The target is beta-hydroxyacyl-ACP dehydratase.

Target sequence: MITVAEIKRMLPHRYPMLLVDRVTELVPGERASGLKAVTCNEPWYEGMPDTASEEDYHYPWTVLIESWCHVAGVLVTWDRPNPDVRSGKAMLLGGISDAEFHRPVVPGDVVEHHVRLARRVGETYVFEGESLVGKETALTIGRLTMTMRPASDLAAPPMSAPPTSAPPAAEPRVPGPSLPDPPVPDPL

Starting binder: GIEELEKEIEEILKNDPMTPETIVKLMKLADKLLIMYSEKGFDVEMVPVFDDDNNIIMFIPRKKQ

The predicted pose of the binder on its target:
């Protein structure tokens, strides 16, 4: 059992991007599982009007994916803590394939992330797994690639350029039209 | 629509400091954009966002050209 205080010594992520409450299982080089309890007081719900619908309280899918990736981060860094990425290596998300959204995550849900290391090639890690709420699947990820890079290689791009460099791996697939149809929130 | 969200995200990235409030706003916009890209069948890549100290703080979807 790895607590949030211990996670903060392993990973650099902080509020509002501190997205894993605990790691419940860690099998080095193989898999990890973590928990995220979703409440009505999440940062994403700030300023929610009294007229808000139930769909307005769906946990953002991008945040759910980030939360899942933080468990993957623990699996990689648990024995090589990197709480200040400026002095070490950073994990870059390379790509996501076969991501499917099965049900929304809402306040009151406890999300269980299950992350498995499928292969490692040098500094590139390939993961797969899912996120569950009880017995129900909320998210499946068929392939997620991350690459460890020295922080010195990640100088900020010019203001007129995209925020960062492209993912390091030339994967045959990136997340896209294979995403399932999640419950669609109305535009703000 | 998509173009309005893309423009809004670009303006935030150019003009705003990466405070907790800005990060929350970006994630909400990124979520809407990811859903809309998925509905249109676009290929998507995930692009990292850096803070002023050059730490990666989040990833944002972008339509693959």
């Amino acid at each position: 059992m790895i607590t949030v205080a211990e996670i903060k010594r392993m990973l650099p992520h902080r509020y509002p991007m501190l997205l894993v409450d605990r790691v419940t299982e860690l099998v080095p080089g193989e898999r990890a599982s973590g928990l995220k309890a979703v409440t009505c007081n999440e940062p994403w719900y700030e300023g929610m009007p009294d007229t808000a619908s139930e769909e307005d309280y769906h946990y953002p899918w991008t945040v759910l994916i980030e939360s899942w990736c933080h468990v993957a981060g623990v699996l990689v860094t648990w024995d090589r803590p990197n709480p200040d990425v400026r002095s070490g290596k950073a994990m870059l998300l390379g790509g996501i394939s076969d991501a499917e959204f099965h049900r929304p995550v809402v306040p009151g849900d406890v999300v269980e992330h299950h992350v498995r290391l499928a292969r490692r090639v040098g500094e590139t890690y390939v993961f797969e797994g899912e996120s569950l709420v009880g017995k129900e699947t909320a998210l499946t990820i068929g392939r997620l690639t991350m690459t460890m890079r020295p922080a010195s290689d990640l100088a900020a791009p010019p203001m007129s350029a995209p925020p960062t460099s492209a993912p390091p791996a030339a994967e045959p697939r990136v997340p896209g039209p294979s995403l399932p149809d999640p419950p669609v929130p109305d535009p703000l | 629509g998509i173009e309005e969200l893309e423009k809004e995200i670009e303006e935030i990235l150019k003009n705003d400091p990466m405070t907790p409030e800005t990060i929350v706003k970006l994630m909400k916009l990124a979520d809407k954009l990811l859903i809309m890209y998925s509905e249109k069948g676009f290929d998507v890549e995930m692009v990292p966002v850096f803070d002023d100290d050059n730490n990666i703080i989040m990833f944002i979807p972008r339509k693959k050209q």

All structures and binding outcomes here are in silico predictions, not measurements.

Asp31Arg, in the binder's second helix, underperforms badly in silico. Asp31 rests against target Pro60 and hydrogen bonds to the backbone of Trp61 and Thr62, whereas the mutant cannot be placed reliably on the target. Arginine is probably too long for a site suited to a short hydrogen-bond acceptor.

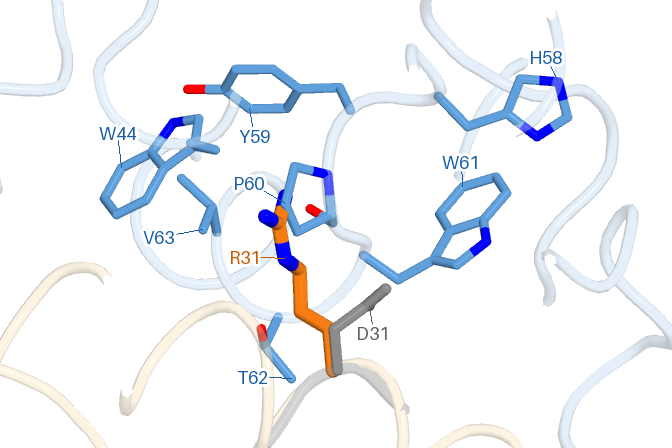
Asp31Arg overlaid on the earlier design's pose near target Pro60, Trp61 and Thr62, with the old side chain gray, the new one orange and target residues blue. In every panel, a dashed line is a polar contact in that particular model; the text goes by what most predictions agree on, which may be fewer bonds.

With Leu13Ile, in the first helix, predicted affinity is higher. Neither side chain keeps contact with the target, and as the binder repositions, its Phe59 leaves target Leu92. The contacts do not explain the gain. This mutant becomes the parent sequence.

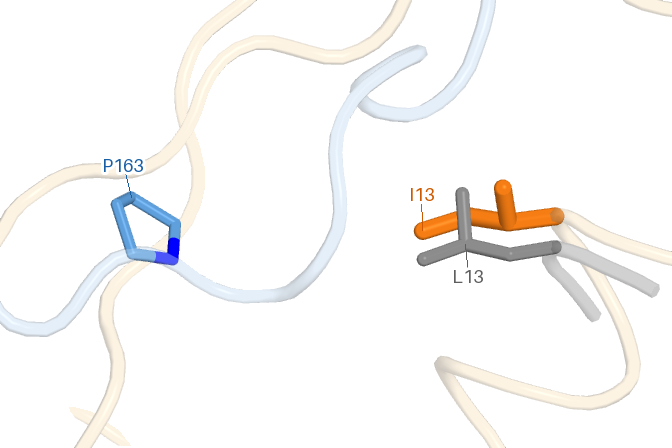
Leu13Ile with target Pro163.

Phe59His, on the second strand, outperforms its parent in silico. Histidine keeps phenylalanine's packing against target Glu66 and Leu93 and its backbone hydrogen bond to Glu66, then adds hydrogen bonds to Glu66 and the Leu93 backbone. A ring with polar nitrogens seems to suit this partly polar spot. The swap is carried forward.

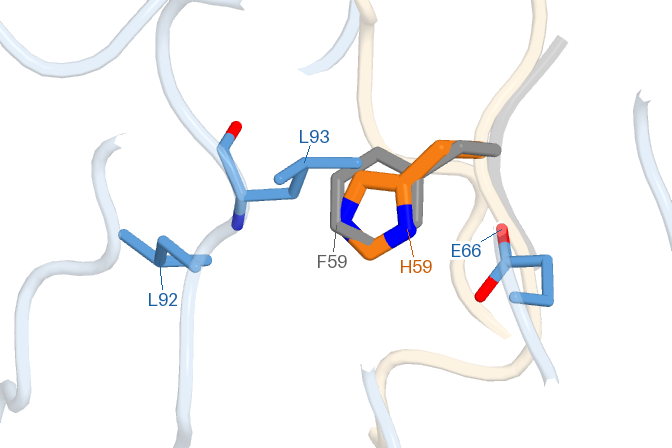
Phe59His with target Glu66, Leu92 and Leu93.

Computed binding goes down with Glu39Leu + Ile56Leu. Position 39 has no lasting target contact either way, and both isomers at loop position 56 lie against target Leu92. Elsewhere, binder Met27 loses a backbone hydrogen bond to target Thr62, and binder Leu34 leaves Phe101. The second helix may be seated less well, though neither swap can be singled out.

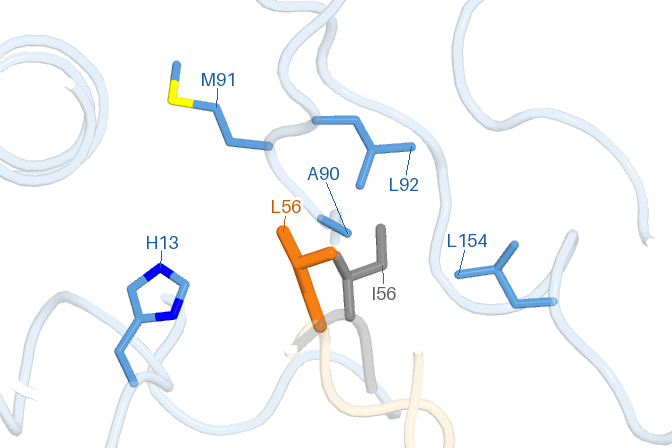
Ile56Leu with target His13, Met91 and Leu92.

Leu34Ala + Met46Phe is predicted to be damaging. Leu34, on the second helix, nestles against target Trp61, Thr62 and Phe101, and alanine loses all three. On the first strand, Phe46 trades methionine's contact with target Leu93 for Ile65, keeps Ile96 and pairs with its backbone. Lost packing at 34 is a plausible cause, but the swaps are not separated.

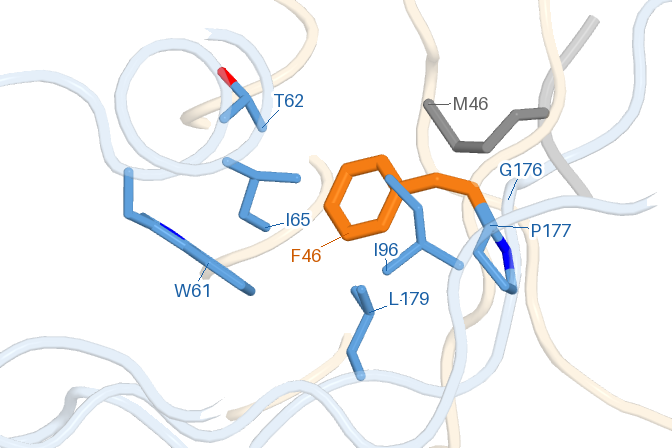
Met46Phe with target Trp61, Ile65 and Ile96.

Asp53Leu is predicted to be tolerated. In the parent sequence this loop aspartate has no persistent partner, and leucine only grazes target Arg86. A few contacts appear nearby without a net computed gain, so Asp53 stays.

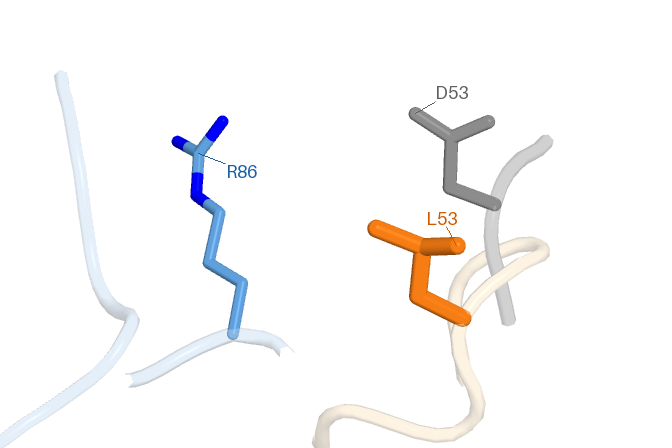
Asp53Leu with target Arg86.

Predicted affinity is lower for Ile23Leu + Lys28Gln, both in the second helix. Leu23 keeps target Pro16 but loses Met17. Gln28 preserves lysine's hydrogen bond to the target Trp44 backbone but no longer lies against that residue. Each swap sheds some packing, and either could account for the drop.

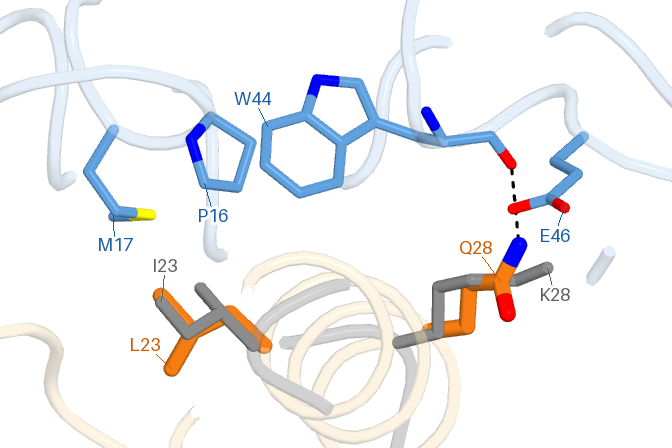
Ile23Leu + Lys28Gln with target Pro16, Met17, Trp44 and Glu46.

Phe50Tyr, on the first strand, leaves computed binding about level. Phenylalanine sits against target Leu154, while tyrosine just brushes Leu154 and Leu92. The added hydroxyl finds no hydrogen-bond partner on the target, and the swap is set aside.

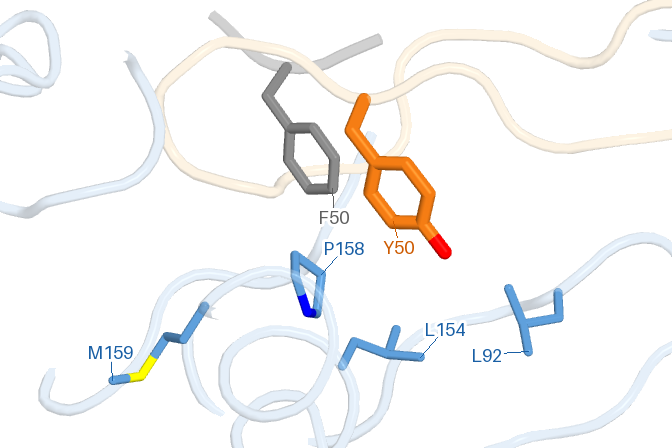
Phe50Tyr with target Leu92 and Leu154.

Glu45Asp + Met58Leu is also neutral in silico and is not kept. Glu45 stays clear of the target, and aspartate merely skims its Gly94 and Gly95. At 58, methionine and leucine both make only glancing contact with target Met17 and Glu66. These conservative swaps appear to change little.

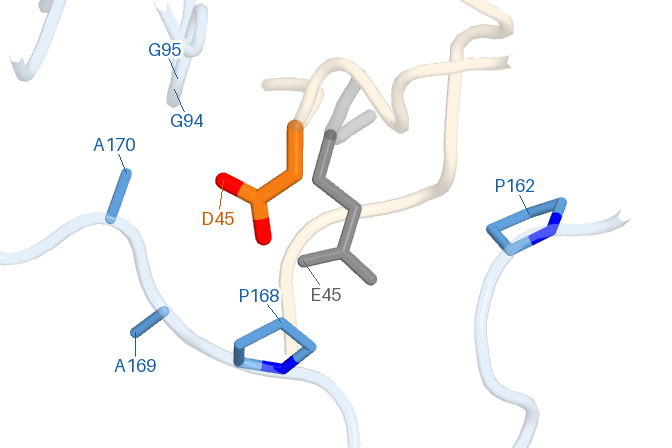
Glu45Asp with target Gly94 and Gly95.

Met27Val + Asp31Asn is predicted to be advantageous. Valine gives up target Met17 and Thr62, keeps Trp44 and Val63, and picks up Pro60. Asn31 loses aspartate's hydrogen bond to target His58 but stays on Pro60 and bonds to the backbone of both Trp61 and Thr62, where the parent reaches only Trp61. Compact side chains may help the helix settle here, though the credit cannot be divided. Both swaps enter the parent sequence.

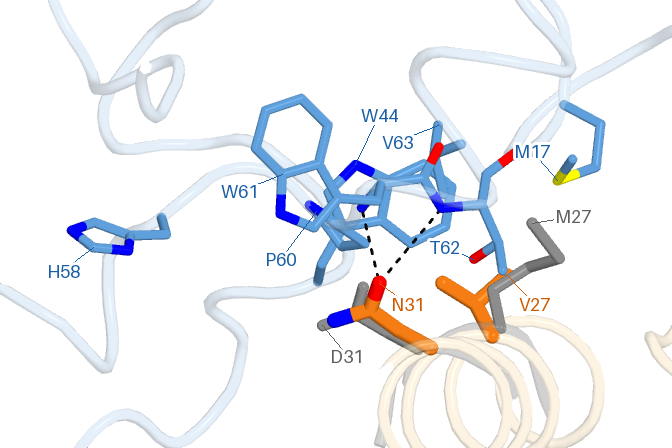
Met27Val + Asp31Asn with target Trp44, Pro60, Trp61, Thr62 and Val63.

Asn31Arg brings a large predicted loss. Arginine still touches target Pro60 but forfeits both hydrogen bonds to the backbone, and binder Leu34 and Ile35 come away from target Trp61. New polar contacts elsewhere do not compensate. As with Asp31Arg, a long donor apparently cannot replace a short acceptor.

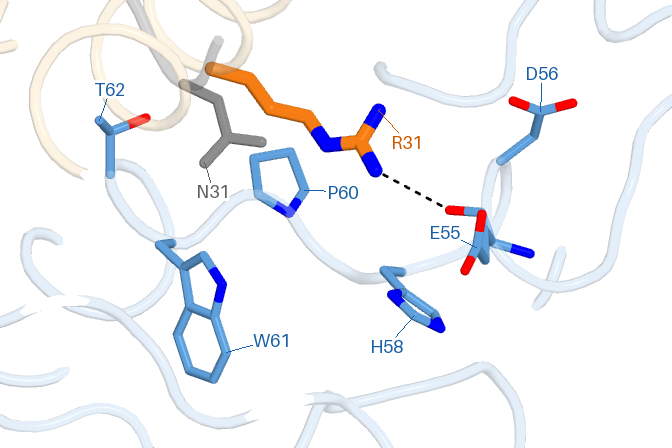
Asn31Arg with target Pro60, Trp61 and Thr62.

Computed binding falls sharply with Asp43Ser + Met58Arg. Serine removes a salt bridge from the first strand to target Arg173. Arg58 engages target Met17 more fully than methionine and hydrogen bonds to Thr62, yet binder Ile35 loses Trp61. The missing salt bridge or a bulky charge crowding the helix could be responsible.

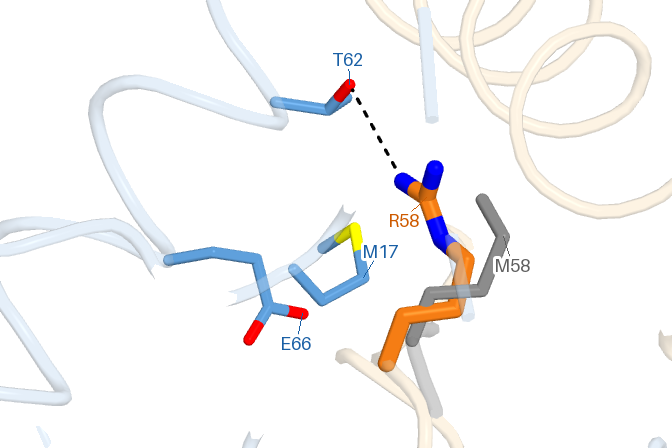
Met58Arg with target Met17, Thr62 and Glu66.

Ile35Val makes no clear difference to predicted affinity. One carbon shorter, valine only just reaches target Trp61, against which isoleucine packs. That contact seems to tolerate trimming, but the parent sequence keeps Ile35.

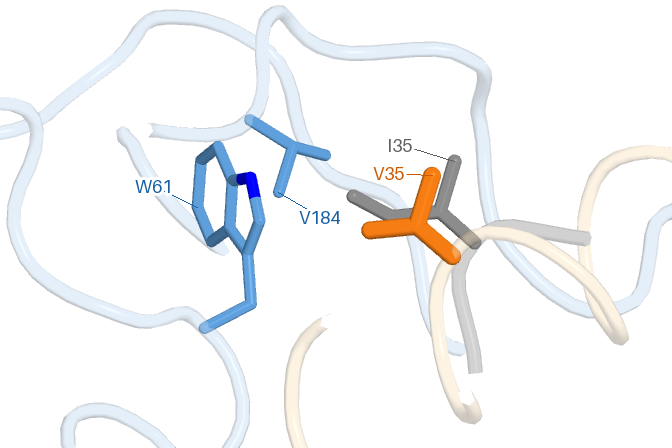
Ile35Val with target Trp61 and Val184.

Pro48Ser + Lys64Arg performs much like its parent in silico and is not adopted. Neither position holds a target contact before or after. Binder Met46 slips off target Ile96 and binder His59 loses its bond to the Leu93 backbone, at no evident computed cost.

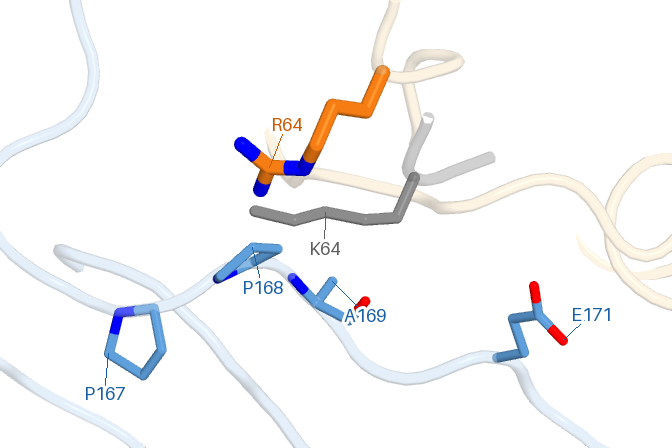
Lys64Arg with target Pro167, Pro168, Ala169 and Glu171.

Met46Phe + Phe50Glu gives a predicted gain. Phe46 retains target Leu93 and Ile96, spreads over Gly94 and Gly95, and pairs backbone to backbone with Gly94. Glycines, lacking side chains, plausibly leave room for the ring. Phe50 has no stable contact in this parent, whereas Glu50 forms a salt bridge with target Arg149. Because Met46Phe also appears in a mutant with lower predicted affinity, its effect may depend on the accompanying swap. The pair joins the parent sequence.

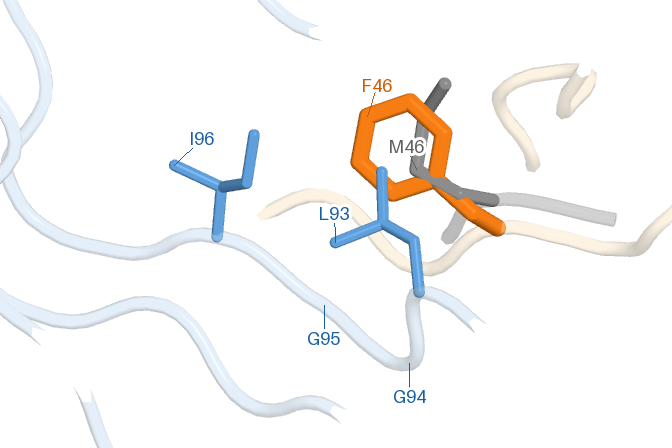
Met46Phe with target Leu93, Gly94, Gly95 and Ile96.

Asp43Glu + Glu50Ile underperforms in silico. Asp43, which now hydrogen bonds to target Ser97, becomes a longer acid close to the like-charged target Glu171. Ile50 exchanges the Arg149 salt bridge for packing on target Leu154, and binder Leu34 loses Trp61 and Phe101. Repulsion and the missing ion pair may both contribute.

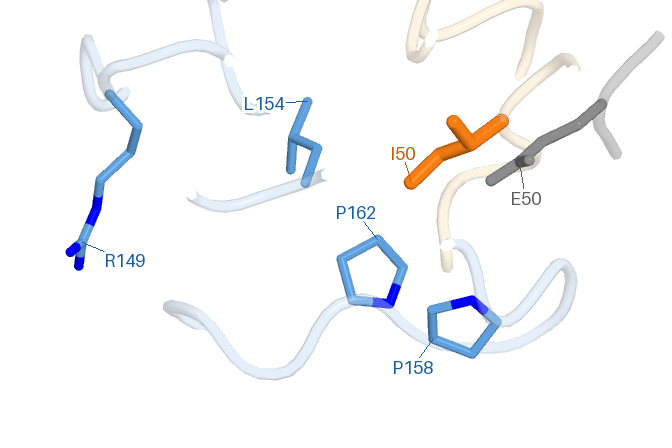
Glu50Ile with target Arg149 and Leu154.

Predicted affinity is far lower with Glu50Met + Met58Glu. Met50 likewise abandons target Arg149 for Leu154. Glu58 remains at the fringe of target Met17 and Glu66, bringing a negative charge near another. Binder Leu34 again loses Trp61 and Phe101. The result is consistent with a useful salt bridge at 50 and a dislike of charge at 58, without isolating either.

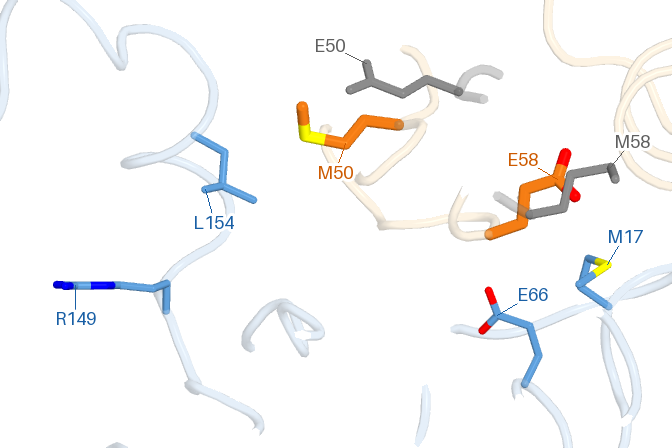
Glu50Met + Met58Glu with target Met17, Glu66, Arg149 and Leu154.

The best design overall carries Leu13Ile + Met27Val + Asp31Asn + Met46Phe + Phe50Glu + Phe59His. It far outperforms the start in silico, with a confidently modelled interface.

Final binder: GIEELEKEIEEIIKNDPMTPETIVKLVKLANKLLIMYSEKGFDVEFVPVEDDDNNIIMHIPRKKQ

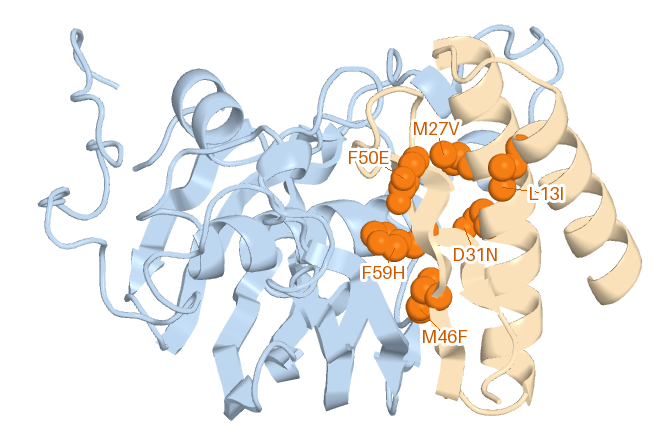
The final complex, with the target pale blue, the binder pale orange and side chains that differ from the start as orange spheres.

The predictions favor a binder that presents both a helix face and a strand edge to this target. On the helix, nonpolar Pro20, Ile23, Val24 and Val27 cover target Tyr15, Pro16, Met17, Pro43, Trp44, Pro60 and Val63. Position 31 needs a short hydrogen-bond acceptor, such as asparagine, for the target backbone at Trp61 and Thr62. Position 34 appears to need leucine's bulk against target Trp61 and Phe101, while 35 accepts isoleucine or valine.

Along the strand edge, binder Phe42, Val44 and Phe46 pair with the backbone of target Asp98, Ile96 and Gly94. The favored combination has an aromatic ring at 46, glutamate at 50 for target Arg149, aspartate at 43 for Ser97, and histidine at 59 for Glu66 and Leu93. The clearest thing to avoid is arginine at 31. On evidence from paired swaps only, the predictions also discourage charge at 58, alanine at 34, replacing Asp43, and exchanging Glu50 for a nonpolar side chain.